# Side-chain choices for a nanobody against a bacterial decarboxylase-like protein

The starting design is a nanobody (VHH) that meets its target with all three of its CDR loops. The target is a bacterial protein containing a carboxymuconolactone decarboxylase-like domain.

Target sequence: MSDTQSTNLPPDLAAFGDSYAELFGEVPPLPKAKFEFSSEIDPEGLRLAEKFRAHAFYNKTFDTKTTQLMLFGMLLVMGVPAAKHHAIAARRAGATWQELHQVTELASAVVALGPFNNGSAILNELRHQERKHNQQSNK

Starting nanobody: QVQLVESGGALVQPGGSLRLSCAASGFTVEYRNMRWYRQAPGKEREWVAGMAPFTGAPSYEDSVKGRFTISRDDARNTVYLQMNSLKPEDTAVYYCNVFVSGDYWGQGTQVTVSS

Here is the predicted structure of the unmutated complex.
Amino acid sequence: MSDTQSTNLPPDLAAFGDSYAELFGEVPPLPKAKFEFSSEIDPEGLRLAEKFRAHAFYNKTFDTKTTQLMLFGMLLVMGVPAAKHHAIAARRAGATWQELHQVTELASAVVALGPFNNGSAILNELRHQERKHNQQSNK
Amino acid sequence: QVQLVESGGALVQPGGSLRLSCAASGFTVEYRNMRWYRQAPGKEREWVAGMAPFTGAPSYEDSVKGRFTISRDDARNTVYLQMNSLKPEDTAVYYCNVFVSGDYWGQGTQVTVSS
């Protein structure tokens, strides 16, 4: 069935919607629902949100491949389904499987090392405090 | 109603320069991913350069980086491709392309680089 929501939008909102399909090969379910709902309820709010997204996603600092690999890693750490679409966008921009796997490894390491680092720091501080206390008690 | 009209193709010597234009109607170039492609005789159409929607962030195929510059004049609703240091392998028909719920192409403009 055709997507009648896209054909009824103001030209700028329609263009924002189309940019998802161009980047990901489709409009993902959450953005699609956002356009259907927010274009009616708060079109100006939608417009602001989409301008911010476009400013970040179509930035002049990194190419598309790099941007999508970074977004993939960030969303993996957040643990959200949107990560999949950014892997798709990275592939469409020429990212290799090895590059995507490397981003996965980095995200995994960041998540795994957090508790190790924090736990080690806590325990080191406690041990230091016990050593100071024991020295005081021996007097 | 979406239309793209390329112009500026010519015969030039190696090392020369050309500026191609893509005049657009039926949509706003600022809001769309505007692209240049080229097709040499007997070869498949290949992507050359693109200009991201909204921000206008440029991108280039490796063989043209540093020689070609894509730009946009939003007031004239027109996209340009400045081609410098032209080589015989740049000889092709150059096409402007946009996606507006589907791909649209111009008629193309011929660039020939020959001594």

Residues are numbered sequentially along each chain, without an antibody numbering scheme. All structures and binding outcomes here are computed, and none is measured.

The binder's CDR1 lies along a target helix: Tyr31 rests on Asp12 and Ala15, Arg32 forms a salt bridge with Asp18, and Arg35 forms one with Glu22. The binder's Asn33 and, from CDR3, Phe99 also touch Glu22. In CDR2, Ala52 through Thr55 gather around the target's loop residue Tyr58, with Phe54 also reaching the target's Ala15, Phe16 and Ala54. The binder's Thr55 and Ala57 meet Lys60 in the same target loop.

Each trial makes replacements in the binder and is compared with the incumbent, the best design up to that point.

## Trial 1

How does N33R/T55D/V100Y compare with the starting design?

Result: It scores below the start. The variant cannot be placed reliably, so its contacts are unknown. Binder Asn33 and Thr55 both touch the target in the incumbent, whereas Val100 has no steady partner, but no single replacement can be blamed.

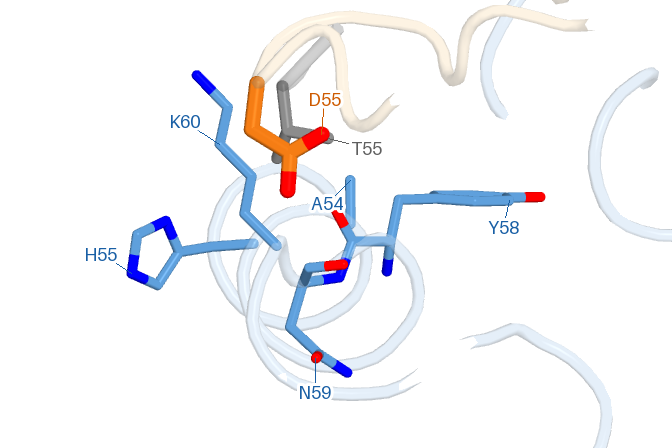
T55D, laid onto the earlier pose near target Tyr58 and Lys60; in close-ups the old side chain is gray, the new one orange and the target blue. Only one of the repeated predictions is pictured each time, with dashes for its possible hydrogen bonds; the text counts only contacts that most of the models share.

## Trial 2

What does N33E/F99R/V100G do?

Result: Computed binding goes down sharply, and no dependable pose emerges. Binder Asn33 and Phe99 both rest on target Glu22 in the incumbent. A glutamate at 33 might repel that acid, while arginine at 99 gives up an aromatic packing surface.

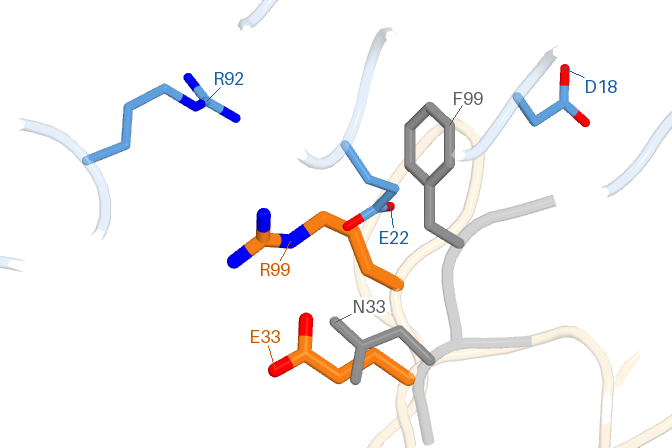
F99R and N33E with target Asp18, Glu22 and Arg92.

## Trial 3

How does the design respond to N33K/R35I/P53I?

Result: The set is predicted to be very damaging, and the docking is uncertain. Isoleucine at binder position 35 cannot make Arg35's salt bridge with target Glu22, and Lys33 may be poorly placed to take over. Replacing Pro53 also alters a residue that rests on target Tyr58.

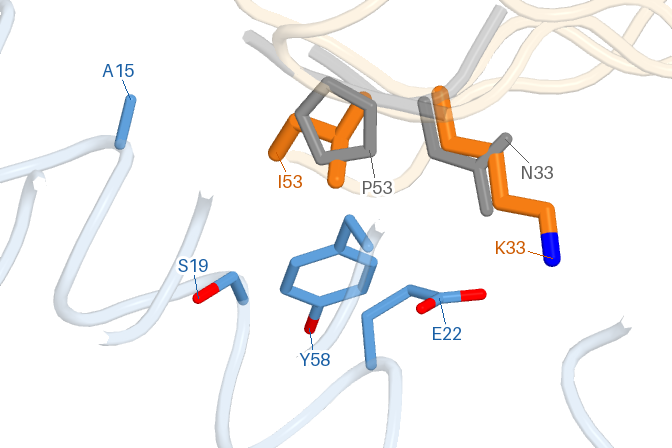
P53I and N33K with target Ala15, Ser19, Glu22 and Tyr58.

## Trial 4

What happens with T55G alone?

Result: Predicted affinity falls, leaving no trustworthy pose. Binder Thr55 packs against target Tyr58 and hydrogen-bonds to its backbone. Glycine has no side chain for either job and makes a loop more flexible, so CDR2 probably loses an anchor.

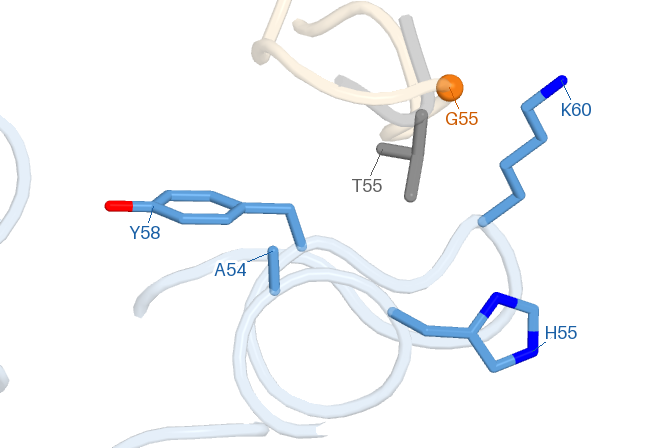
T55G, laid onto the earlier pose, with target His55, Tyr58 and Lys60.

## Trial 5

Where does Y31Q/R35K/S101A stand against the incumbent?

Result: It scores far above it and becomes the incumbent. Binder Gln31 keeps the tyrosine's contacts with target Asp12 and Ala15, and Lys35 preserves the salt bridge to Glu22. Where Ser101 only grazes target Asp18, Ala101 hydrogen-bonds to it through its own backbone.

Elsewhere, binder Asn33 gains a hydrogen bond to Glu22, Phe54 reaches target Ser19, and Phe99 reaches target Ala21. This suggests a closer fit along the helix, with the credit belonging to the set as a whole.

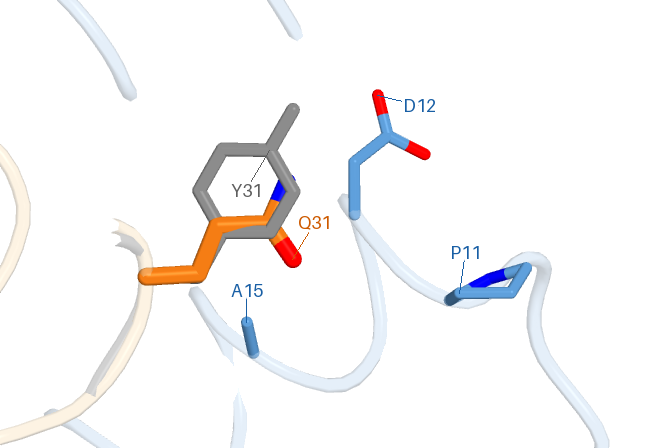
Y31Q with target Pro11, Asp12 and Ala15.

## Trial 6

What is the effect of Q31S/A57F/F99Y?

Result: The combination is computed to be unfavorable. The shorter binder Ser31 loses target Asp12 and only brushes Ala15. Tyr99 keeps the phenylalanine's partners, and Phe57 adds target Asp63 to its Lys60 contact. Binder Thr55 now leans on Lys60 but loses its backbone hydrogen bond there, and Phe54 leaves target Ser19. The losses apparently outweigh the added packing.

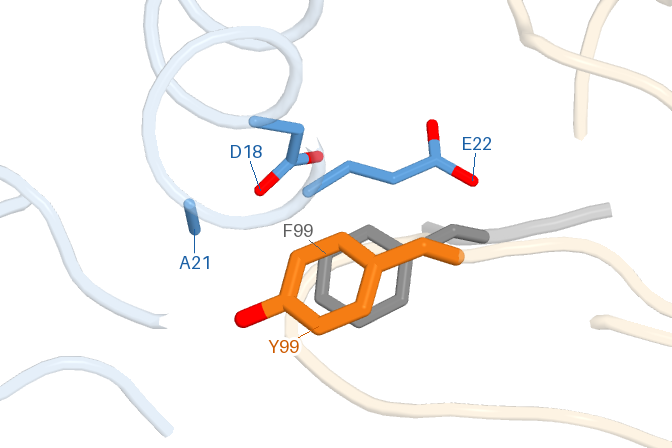
F99Y with target Asp18, Ala21 and Glu22.

## Trial 7

How does Q31H/N33W/F99K fare?

Result: Predicted affinity falls steeply, and the binding position is unresolved. Tryptophan is much bulkier than binder Asn33 and may disrupt its hydrogen bond with target Glu22. Lysine at 99 complements the helix's acids in charge but lacks the flat ring that covers target Asp18, Ala21 and Glu22.

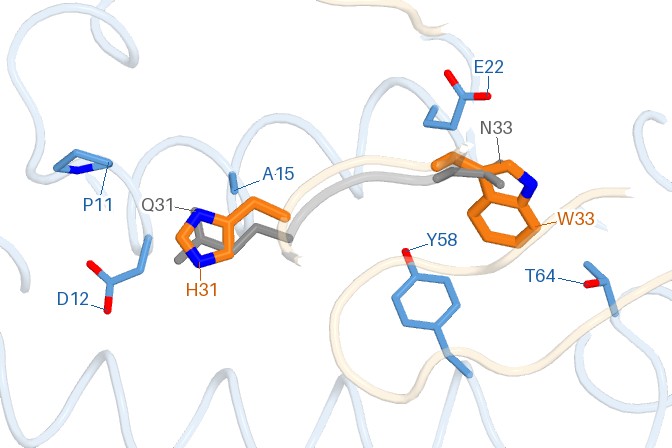
Q31H and N33W with target Asp12, Ala15, Glu22 and Tyr58.

## Trial 8

What follows from P53M/T55R/P58T?

Result: Computed binding goes up, and this variant takes over as incumbent. Binder Pro53 touches only target Tyr58, whereas the long, nonpolar Met53 also reaches Phe16 and Ser19. Arg55 trades the threonine's Tyr58 contacts for packing on target His55 and hydrogen bonds to that residue's side chain and backbone, while keeping the backbone bond to Lys60.

Binder Thr58, like the proline, has no steady partner. Binder Gln31 lets go of target Ala15, and Phe54 of Ser19 and Tyr58. The longer reach at 53 and 55 plausibly more than compensates.

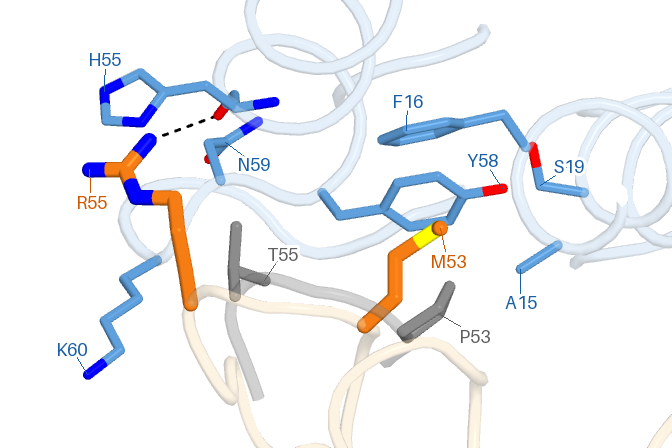
T55R and P53M with target Phe16, Ser19, His55, Tyr58 and Lys60.

## Trial 9

What does M53I/G56D/A101S change?

Result: It is computed to be strongly unfavorable. The branched binder Ile53 keeps target Phe16 and Tyr58 but swaps Ser19 for Ala15. Asp56, like the glycine, hardly meets target Lys60, so no salt bridge forms. Ser101 even adds a hydrogen bond to target Asp18. These contacts do not explain so large a drop.

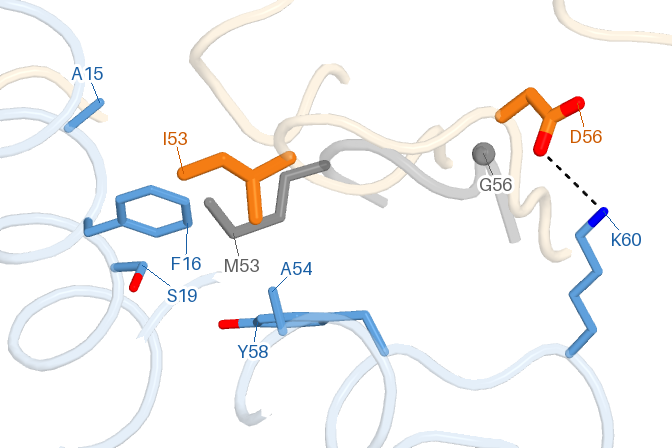
M53I and G56D with target Ala15, Phe16, Ser19, Tyr58 and Lys60.

## Trial 10

How does N33A/A52Y/A101G compare?

Result: It scores well below the incumbent. Binder Ala33 loses the asparagine's hydrogen bond and most of its contact with target Glu22. Tyr52 still rests on target Tyr58, and Gly101 keeps the backbone bond to Asp18.

Binder Gln31 leaves target Asp12, and Lys35 comes near the like-charged target Arg92. A new salt bridge between binder Lys65 and target Asp63 seems too little to offset this.

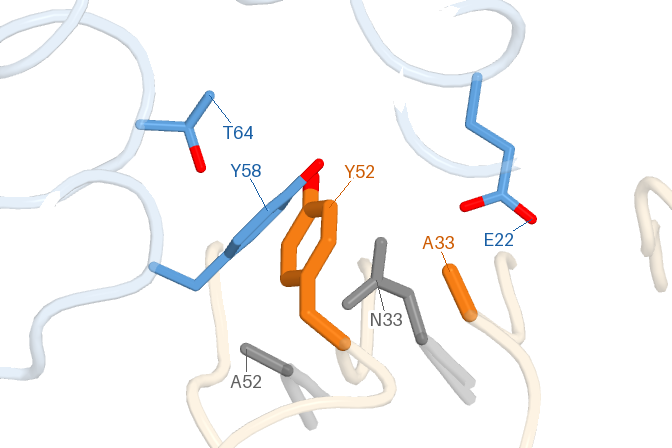
A52Y and N33A with target Glu22, Tyr58 and Thr64.

## Trial 11

What does the single replacement F54Y do?

Result: It is predicted to be advantageous and is carried forward. Binder Tyr54 packs against target Phe16 just as the phenylalanine does. The added hydroxyl may suit a partly exposed site, but no new contact accounts for the gain.

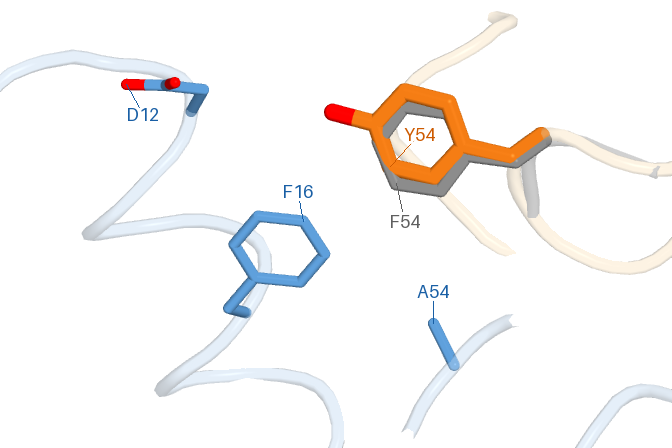
F54Y with target Asp12, Phe16 and Ala54.

## Trial 12

How does R55G affect the incumbent?

Result: Computed binding goes down. Binder Gly55 loses every contact with target His55 and the backbone bond to Lys60. Other contacts appear: binder Asn33 and the Ala57 backbone hydrogen-bond with target Tyr58, and Tyr54 touches target Lys51. As in trial 4, a side chain that grips the target at position 55 seems hard to do without.

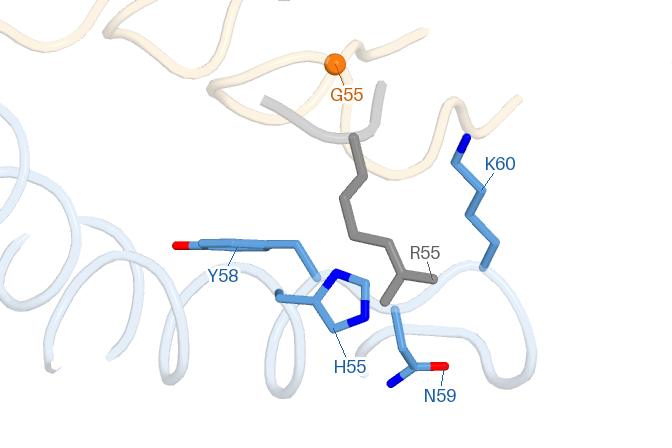
R55G with target His55, Tyr58, Asn59 and Lys60.

## Trial 13

What comes of G56A/A57T/F99D?

Result: The trio is predicted to be severely damaging, with no credible placement of the nanobody. Aspartate at binder position 99 would put a negative charge where the ring lies on target Asp18 and Glu22, inviting repulsion. The extra bulk at 56 and 57, near target Lys60, could also contribute.

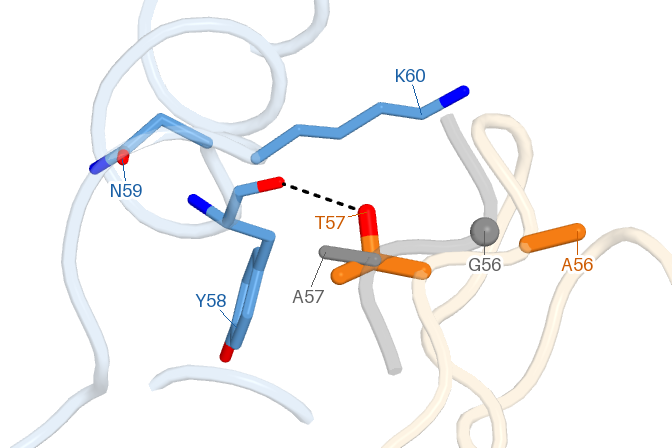
A57T and G56A with target Tyr58, Asn59 and Lys60.

## Trial 14

Where does R32S/Y54F/F99T leave the design?

Result: Predicted affinity falls a long way, and the pose is too uncertain to read. Serine cannot make binder Arg32's salt bridge with target Asp18, and threonine offers much less surface than Phe99. Y54F also undoes the gain of trial 11.

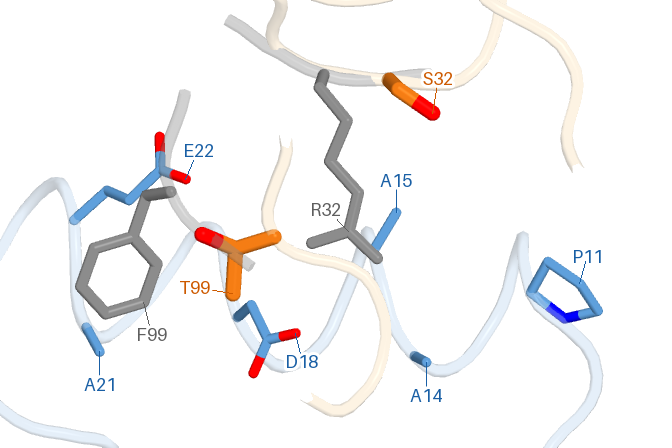
F99T and R32S with target Ala15, Asp18, Ala21 and Glu22.

## Trial 15

What is the outcome of R32H by itself?

Result: This replacement is computed to be unfavorable. Binder His32 still touches target Ala15 but loses both the packing and the salt bridge with Asp18, and neighboring Asn33 stops packing on target Glu22. Histidine is shorter than arginine and mostly uncharged at neutral pH, so the position appears to need reach and positive charge.

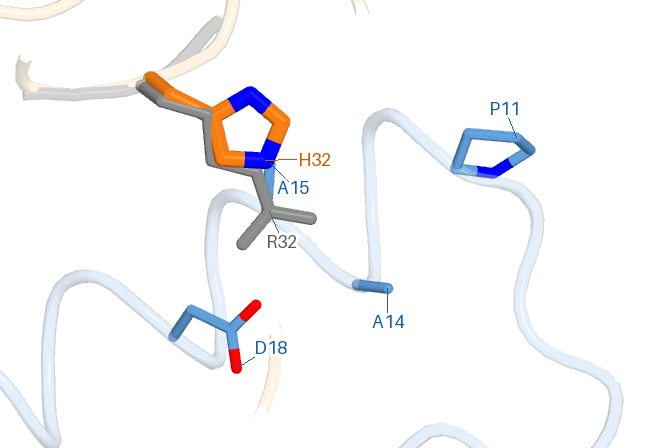
R32H with target Pro11, Ala14, Ala15 and Asp18.

## Trial 16

How does A52L/M53V/F99N perform?

Result: Computed binding goes down heavily, and no convincing complex forms. Valine is probably too short to span the target's Phe16, Ser19, Ala54 and Tyr58 as binder Met53 does. Leu52 adds bulk beside Tyr58 and Asn99 removes the aromatic ring, so the causes cannot be separated.

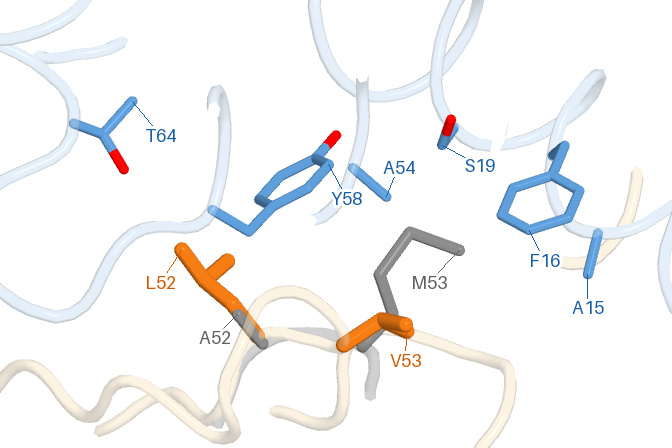
M53V and A52L, laid onto the earlier pose, with target Phe16, Ser19, Ala54 and Tyr58.

## Trial 17

What happens when A52R is made alone?

Result: The variant scores below the incumbent. Binder Arg52 keeps the contact with target Tyr58 and adds a hydrogen bond to target Thr64, so the contacts give no clear reason. Since the variants with tyrosine or leucine here also fare worse, the site may simply suit a small residue.

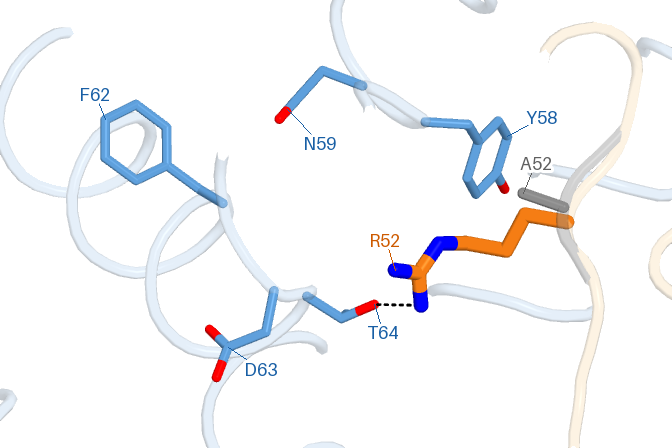
A52R with target Tyr58, Asp63 and Thr64.

## Trial 18

How does R55G/A57F/A101S measure up?

Result: It is predicted to be highly damaging. Binder Gly55 again gives up target His55, and Phe57 touches target Asp63 in place of Lys60. Ser101 adds a hydrogen bond to target Asp18, as in trial 9. The drop exceeds that of R55G alone, suggesting a further cost from one or both of the other replacements.

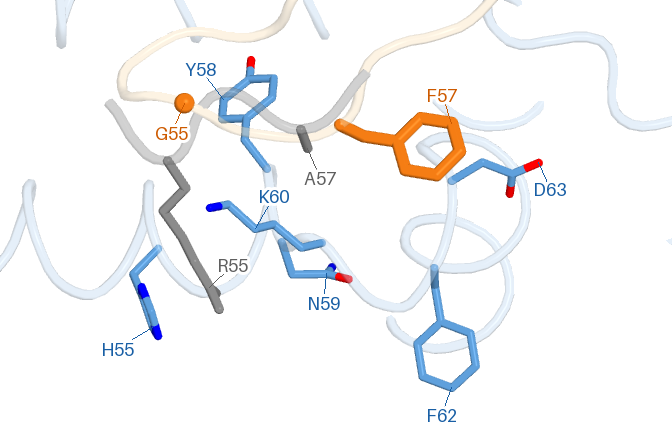
A57F and R55G with target His55, Tyr58, Lys60 and Asp63.

## What the target wants from a binder

The best design comes from trial 11 and carries Y31Q/R35K/P53M/F54Y/T55R/P58T/S101A. It scores far above the start, and its interface is predicted with confidence.

Best design: QVQLVESGGALVQPGGSLRLSCAASGFTVEQRNMKWYRQAPGKEREWVAGMAMYRGATSYEDSVKGRFTISRDDARNTVYLQMNSLKPEDTAVYYCNVFVAGDYWGQGTQVTVSS

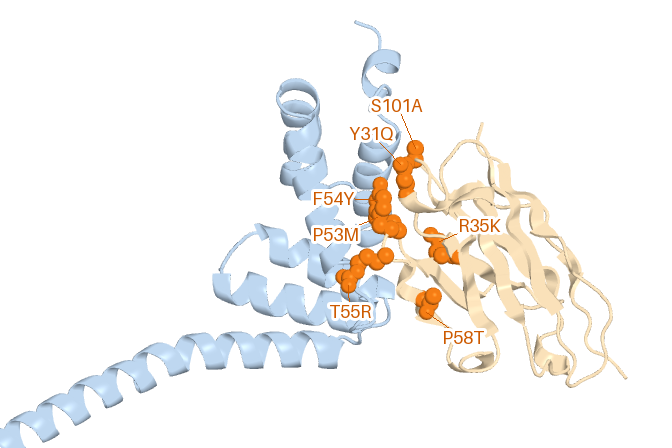
The whole final complex, with the target pale blue, the binder pale orange and side chains that differ from the start as orange spheres.

Along the target's acidic helix, the predictions favor positive charge at binder positions 32 and 35, with arginine pairing with Asp18 and lysine with Glu22. They also favor binder Asn33 hydrogen-bonding to Glu22, Phe99 lying across the helix, Gln31 reaching Asp12, and Ala101 bonding to Asp18 through its backbone. Of these, only Arg32 is tested on its own.

In CDR2, the predictions favor a small residue at 52 against target Tyr58 and a long nonpolar one at 53, between target Phe16 and Tyr58. Tyrosine suits position 54 beside Phe16, arginine at 55 hydrogen-bonds to target His55, and a small alanine at 57 rests on target Lys60.

The clearest things to avoid are glycine at binder position 55, losing the charge at 32, and arginine at 52. Every variant that replaces Asn33 or Phe99 also scores lower, though always alongside other replacements. An added hydrogen bond does not by itself raise predicted affinity, as Arg52 shows.